# A minibinder against the tryptophan face of an HS1-like barrel protein

A tryptophan marks the site studied here, on an HS1-like stress-response A/B barrel domain-containing protein from Asparagales. It lies in a helix near a phenylalanine and a proline, and charged residues border the patch. The 82-residue minibinder approaches it with helices 3 and 4. Nothing here was made or assayed, and all structures and binding effects are predictions.

Target sequence: MEEVPKSVGAYRHIILAKMKDDVEPEEFEQIMKAFANLPTLIPQIKSLHWGRDESVKNKTQGFTHIVEVTFDSHEDIAIYYDHPAHIKFAWELFPVVEDYLVINYKPTTSVEIPQKNNNNNSSS

Starting binder sequence: EKKFNKEFLKEEFPSLSDELIDEILEIFEKFVKAKNSKDRKEVFLELYKLFEKYKVPLEEFFAIAYAMIKSVFEEKKKLKRQ

Predicted complex (target, then binder):
């Protein structure tokens, strides 16, 4: 059974990571398990998930893992960055990554896709 | 940006003292020599404690940690292209 976040924040913090060659997958995934606990410690996190790349085409430039954390506002991202639990997680991550890329963005709506309750008459 | 050295640190992080830069470079040498994740963890712990000692903002710690990682990766990538 999958647990789906109750809501997804407007601001997204994306990390693409390439694991060091000398790191066992289990070691890296233990760190990710600790990362997955951050929402219980940092209430500004609206949703959090991570996963392995499942690309069919080999266009990932060697990045193997993705992390997505969402927030309601830019201010909440700043609170997250300075939070002791996030700092501790970053400290655990740095030794096991070969490279990583960070993207922060707010989604833009280019096509509104109807949902079952389009009666909200929302356009954004 | 290319090399993690004193000139790079002075240019990219102008608030750092020469003394702190020299200590960061010593830590970077340990990072380059590290052979496993445990040794690299010790390096980043040492770096974090150094930044606590000098009361440097955590933003700088994150930026320098990233630059160290990137520098080693880019050097490794250059060697593979030979």
């Amino acid at each position: 059974m999958e647990e789906v976040p109750k809501s997804v924040g407007a601001y997204r913090h994306i990390i693409l990571a390439k694991m060091k060659d000398d790191v066992e997958p289990e070691e890296f995934e233990q760190i990710m398990k600790a990362f997955a606990n951050l929402p219980t410690l940092i209430p500004q996190i609206k949703s959090l998930h991570w996963g392995r790349d499942e690309s069919v085409k080999n266009k990932t430039q060697g990045f193997t893992h993705i992390v997505e954390v969402t927030f309601d506002s830019h201010e909440d991202i700043a609170i997250y960055y300075d939070h002791p639990a996030h700092i501790k997680f970053a400290w655990e991550l740095f030794p096991v990554v070969e490279d990583y890329l960070v993207i922060n963005y707010k989604p833009t709506t280019s096509v509104e896709i109807p949902q079952k309750n389009n009666n909200n008459n929302s356009s954004s | 940006e290319k090399k993690f050295n004193k000139e790079f640190l002075k240019e990219e992080f102008p608030s750092l003292s020469d003394e702190l830069i020299d200590e960061i470079l010593e830590i970077f040498e340990k990072f380059v020599k590290a052979k496993n994740s445990k040794d690299r963890k010790e390096v980043f712990l040492e770096l974090y404690k150094l930044f606590e000692k000098y009361k440097v903002p955590l933003e700088e710690f994150f930026a320098i940690a990233y630059a160290m990682i990137k520098s080693v990766f880019e050097e490794k990538k250059k060697l593979k292209r030979q």

Every edit is in the binder. Each mutant is built from and compared with the working design, meaning the best one so far.

## The polar rim

The mutant with K41->M and V72->E is expected to be a much weaker binder, and it has no reliable placement on the target. Binder K41, in helix 3, forms a salt bridge with target E92 and rests on P95, while binder V72, in helix 4, only grazes target K20. Methionine cannot keep the salt bridge, though either edit could be responsible.

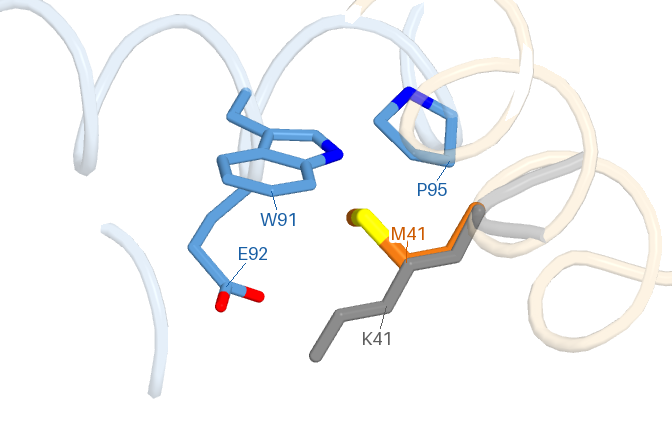
K41->M is laid onto the earlier pose near target W91, E92 and P95, with the old side chain gray, the new one orange and target residues blue. In every panel, a dashed line is a polar contact in that particular model; only those that persist from model to model count as bonds in the text.

Together, S37->D and Y48->E are predicted to be very harmful, leaving the binding mode uncertain. In helix 3, S37 hydrogen-bonds to target E27, and Y48 lies against target I87 and W91. The pair plausibly puts one carboxylate beside another and a second on a nonpolar surface.

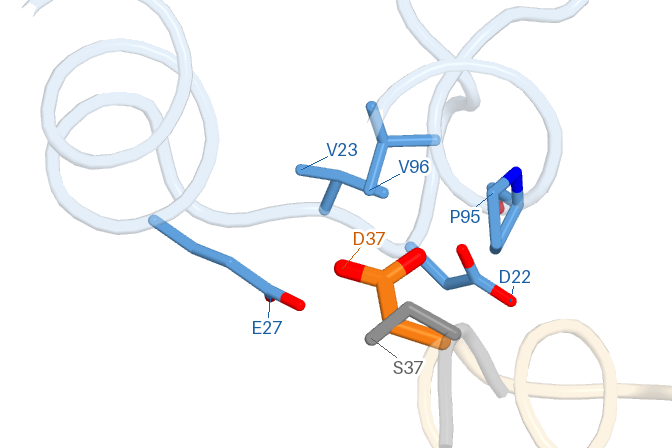
S37->D is overlaid on the earlier pose near target D22, E27 and P95.

Combining R40->N with F73->N is also expected to give a far weaker binder, with no dependable pose. Binder R40, in helix 3, forms a salt bridge with target D22, hydrogen-bonds to the P95 backbone, and lies along P95 and the like-charged K20. Binder F73, in helix 4, covers target K18, E98 and D99. A short, neutral asparagine probably reproduces neither role.

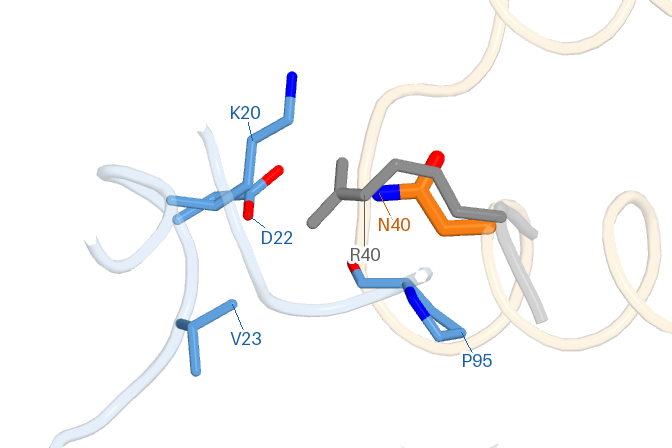
R40->N is placed on the earlier pose beside target K20, D22 and P95.

## Along helices 3 and 4

A63->D is predicted to be helpful and enters the working design. Neither alanine nor aspartate at this helix 4 position touches the target consistently, so the contacts do not explain the gain.

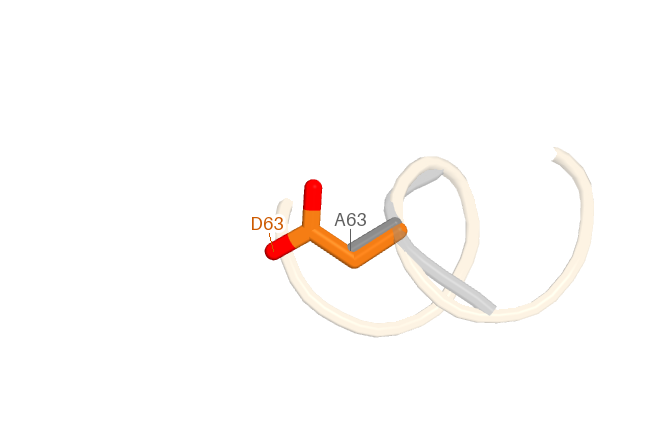
A63->D is shown with no target residue close enough to draw.

The mutant carrying S37->T and Y48->K is expected to be a weaker binder. T37 hydrogen-bonds to target D22 instead of E27, and K48 keeps target W91 but loses I87. Binder K41 switches its salt bridge from target E92 to E27, binder F44 and L47 meet W91 as L45 leaves it, and binder K76 loses its salt bridge to target D21. Helix 3 appears to shift, and the cost cannot be assigned to one edit.

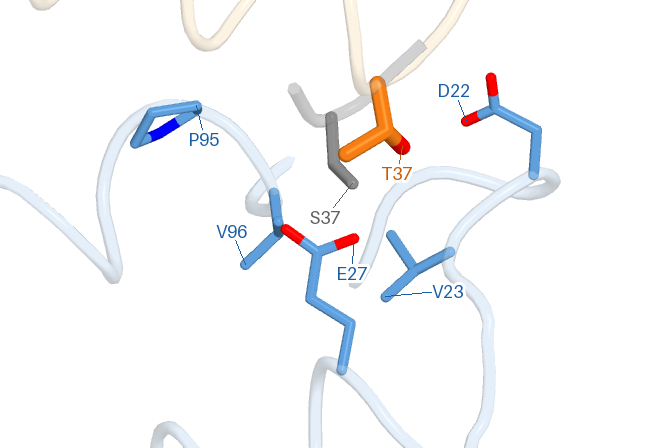
S37->T is shown near target D22, E27 and P95.

On its own, F73->D is predicted to be harmful. Of the phenylalanine's partners, target K18, E98 and D99, the aspartate rests only against E98. It also brings negative charge close to E98 and D99, so repulsion is a likely cause.

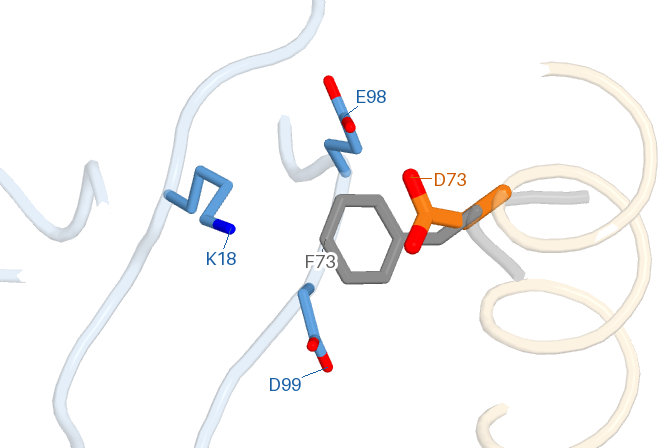
F73->D is shown beside target K18, E98 and D99.

A much weaker binder is expected from L45->E with A65->R, and the complex cannot be modelled with confidence. Binder L45, in helix 3, touches target W91, and A65, in helix 4, sits against target F94. Both edits put charge against aromatic rings, and arginine may also be too large for the alanine's space.

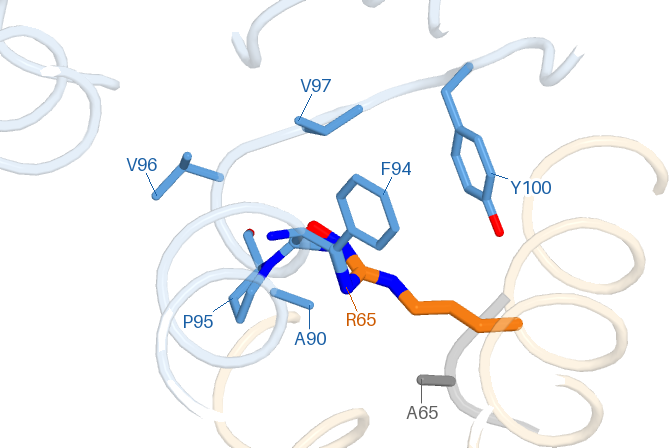
A65->R is shown among target A90, F94, V97 and Y100.

## Around target D22, E27 and P95

R40->Q alone is predicted to be very harmful, and no trustworthy pose remains. Glutamine can donate hydrogen bonds, but it is shorter and uncharged. It probably cannot link target D22 to the P95 backbone as arginine does.

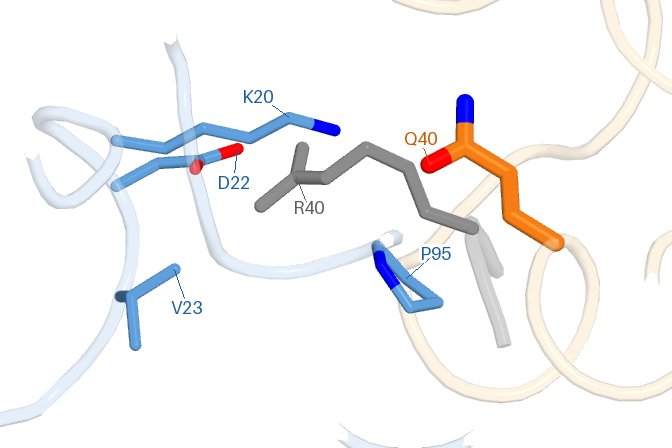
R40->Q is shown near target K20, D22 and P95.

R40->Y likewise gives what is expected to be a far weaker binder, with an unresolved placement. A ring might cover target P95, but it offers D22 no positive charge, which suggests that bulk is not enough here.

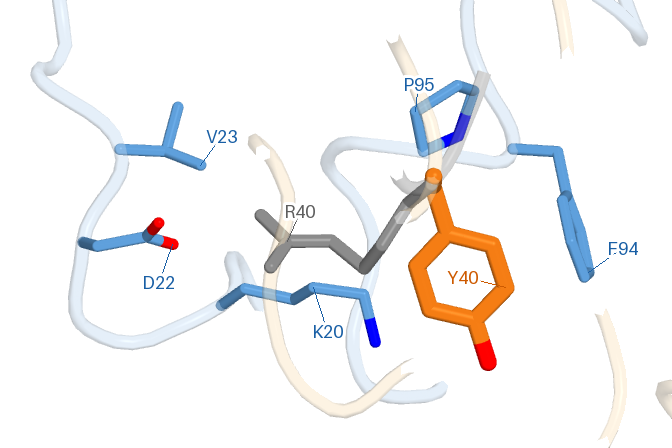
R40->Y is shown near target K20, D22, F94 and P95.

The pair S37->L and F61->Q is predicted to be very helpful, and both edits are carried forward. L37 trades the serine's hydrogen bond for nonpolar contact with target E27 and P95. In helix 4, Q61 gives up the phenylalanine's contact with target F94 and just brushes W91. Binder K41 moves from target E92 to E27, binder F44 and L47 gain W91, L45 loses it, and Y48 leaves target I87.

Similar shifts accompany S37->T with Y48->K, so they are unlikely to explain the gain by themselves. Leucine against the proline is an attractive reason, but neither edit is tested alone.

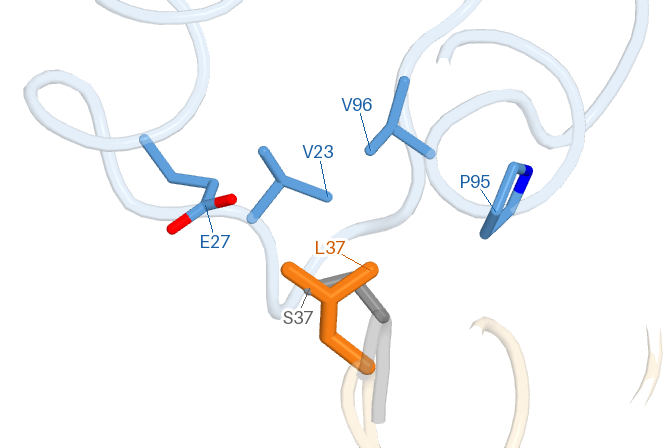
S37->L is shown beside target V23, E27, P95 and V96.

## The F94–P95 patch and its borders

With K41->Q and F44->R, the mutant is expected to be a much weaker binder, and its position on the target becomes uncertain. Binder F44, in helix 3, covers target W91, F94 and P95, so arginine would bring charge into the nonpolar centre. Glutamine at 41 also removes the salt bridge to target E27.

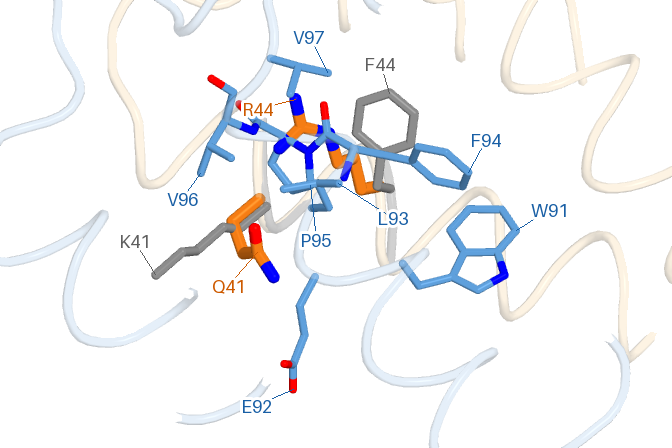
F44->R and K41->Q are overlaid on the earlier pose near target W91, E92, F94 and P95.

A stronger binder is expected from F44->M with F73->V, and both join the working design. M44 retains target W91, F94 and P95, while V73 keeps only target E98. Binder Y66 gains a hydrogen bond to target D99 and I69 reaches E98, although binder K76 loses its salt bridge to E98. The flexible methionine and smaller valine may let the helices settle differently while keeping both positions nonpolar. Their contributions are not separated.

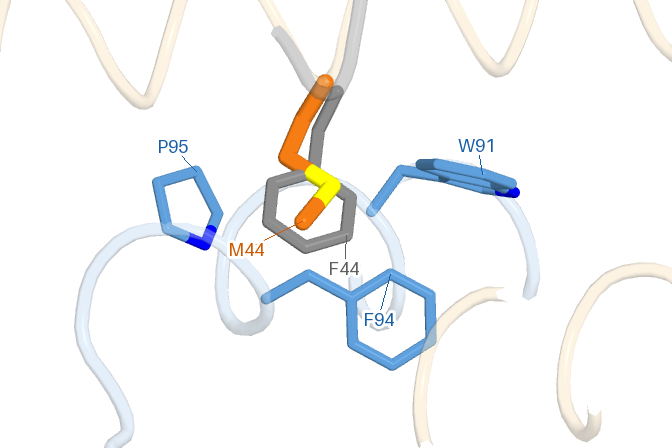
F44->M is shown against target W91, F94 and P95.

Introduced into this working design, R40->Y is again predicted to be very harmful and yields no reliable complex. The arginine's links to target D22 and the P95 backbone persist through the intervening edits and apparently remain necessary.

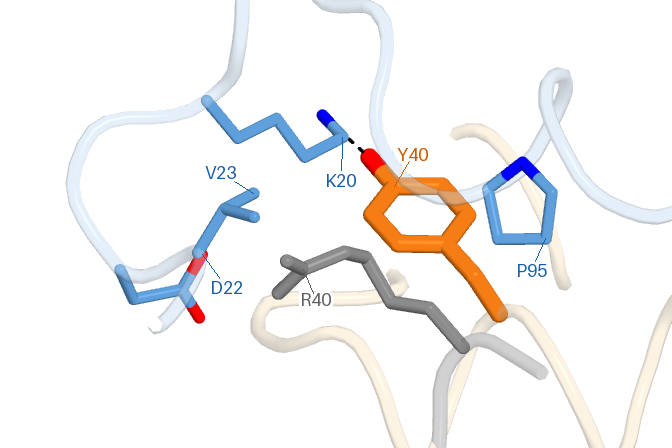
R40->Y is shown beside target K20, D22 and P95.

L37->Q with R40->K is expected to produce a far weaker binder, without a settled pose. Glutamine puts a polar group where leucine meets target E27, P95 and V96. Lysine keeps the charge at 40 but lacks the branched guanidinium that can engage separate acceptors. Because the edits come together, this does not show that lysine alone is inadequate.

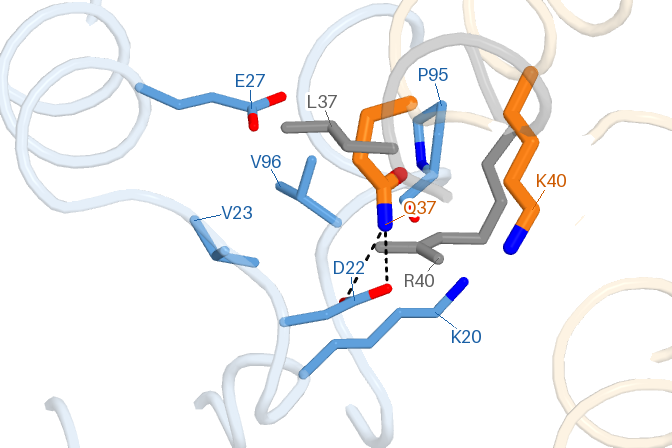
L37->Q and R40->K are shown near target D22, E27, P95 and V96.

## The aromatic residues W91, F94 and Y100

Y48->H is predicted to be harmless, though it brings no gain and is not adopted. Histidine lies against target W91 as tyrosine does, so a smaller ring appears sufficient.

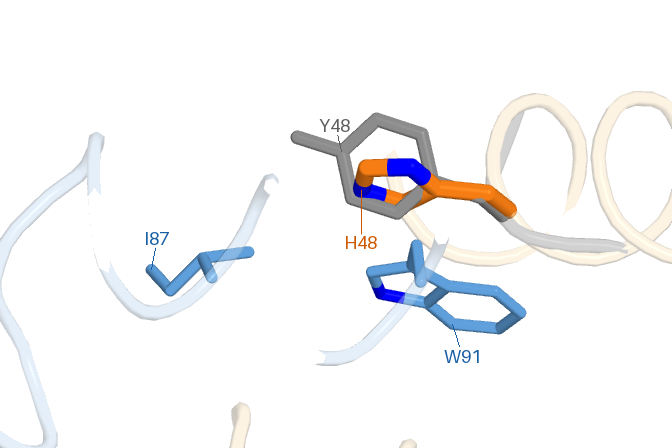
Y48->H is shown beside target I87 and W91.

M44->Y and A65->Y together are predicted to be very harmful. Both tyrosines touch target F94, but Y44 keeps P95 without the methionine's contact to W91. Binder L37 loses target V96, F62 loses W91, and Y66 loses its hydrogen bond to D99. New contacts from binder K70, V73 and K76 to the target's E98–Y100 strand do not compensate. Position 44 accommodates phenylalanine in earlier designs, so crowding at 65 is a plausible, unconfirmed cause.

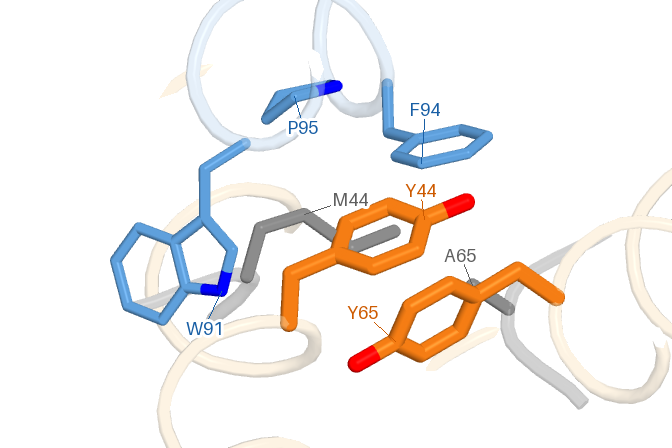
M44->Y and A65->Y are shown around target W91, F94 and P95.

The helix 4 mutant with Y66->L and K70->S is expected to be a much weaker binder. L66 keeps target Y100 and adds F94, but cannot hydrogen-bond to D99. S70 scarcely reaches target D99, where lysine forms a salt bridge. Losing both polar partners of this aspartate probably outweighs the added nonpolar contact.

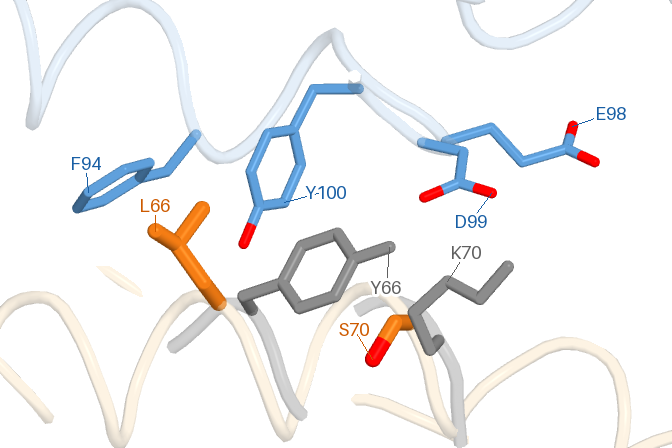
Y66->L and K70->S are shown near target F94, D99 and Y100.

L58->A, in helix 4, is expected to leave binding about the same and is not retained. Alanine keeps target I87 but loses Y81. Binder L37 gains a backbone hydrogen bond to target D22, Q61 hydrogen-bonds to W91, and A65 meets that ring. Meanwhile binder F62, I69 and V73 lose target W91, V97 and E98, respectively. These exchanges may roughly cancel.

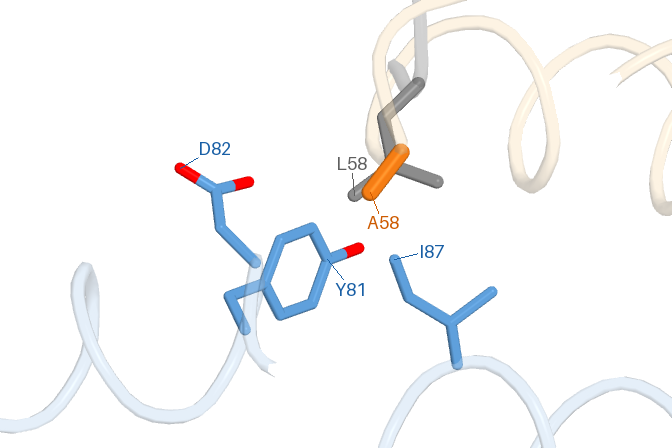
L58->A is shown near target Y81, D82 and I87.

The helix 3 pair Y48->H and F51->L is predicted to be harmless but no improvement, so the working design stands. H48 both touches and hydrogen-bonds to target W91, while L51 largely gives up the phenylalanine's contact with that ring. Binder A65 also gains W91, which may help offset the loss.

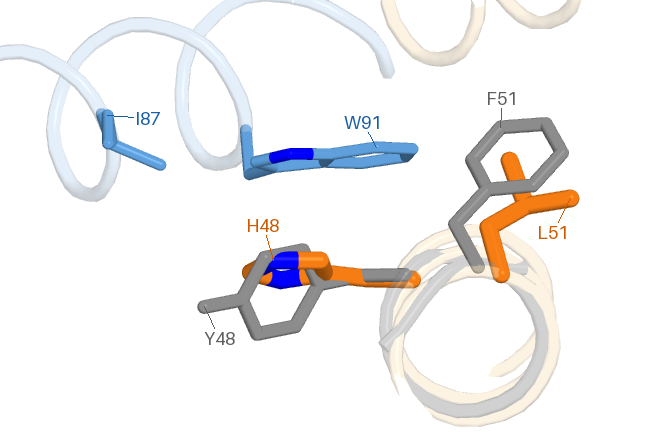
Y48->H and F51->L are shown beside target I87 and W91.

## The resulting interface

The best design carries S37->L, F44->M, F61->Q, A63->D and F73->V. It is expected to be a much stronger binder than the starting design, and its interface is modelled with confidence.

Final binder sequence: EKKFNKEFLKEEFPSLSDELIDEILEIFEKFVKAKNLKDRKEVMLELYKLFEKYKVPLEEQFDIAYAMIKSVVEEKKKLKRQ

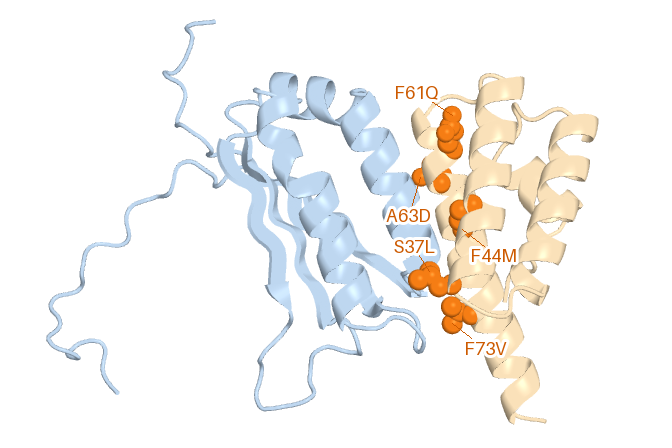
The whole final complex shows the target in pale blue, the binder in pale orange and the side chains that differ from the start as orange spheres.

The predictions favor nonpolar coverage of target W91, F94 and P95, held between polar anchors. The clearest anchor is arginine at binder position 40, linking target D22 to the P95 backbone. Every mutant that replaces it is predicted to be much weaker. Evidence from paired edits also favors keeping binder Y66 and K70 at target D99, and K41 beside target E27.

Between the anchors, the favored binder has leucine at 37, methionine at 44 and a small residue at 65, with L47, F62 and I69 adding nonpolar contact. Position 48 accepts tyrosine or histidine, and smaller side chains are tolerated at 58 and, alongside H48, at 51. Position 73 suits a nonpolar residue. Binder Q61 and D63 belong to the favored design, although the contacts do not establish their roles.

The predictions argue against negative charge beside target E98 and D99. Less directly, they also disfavor an acid beside target E27, charged side chains on the aromatic patch, and bulk at binder position 65.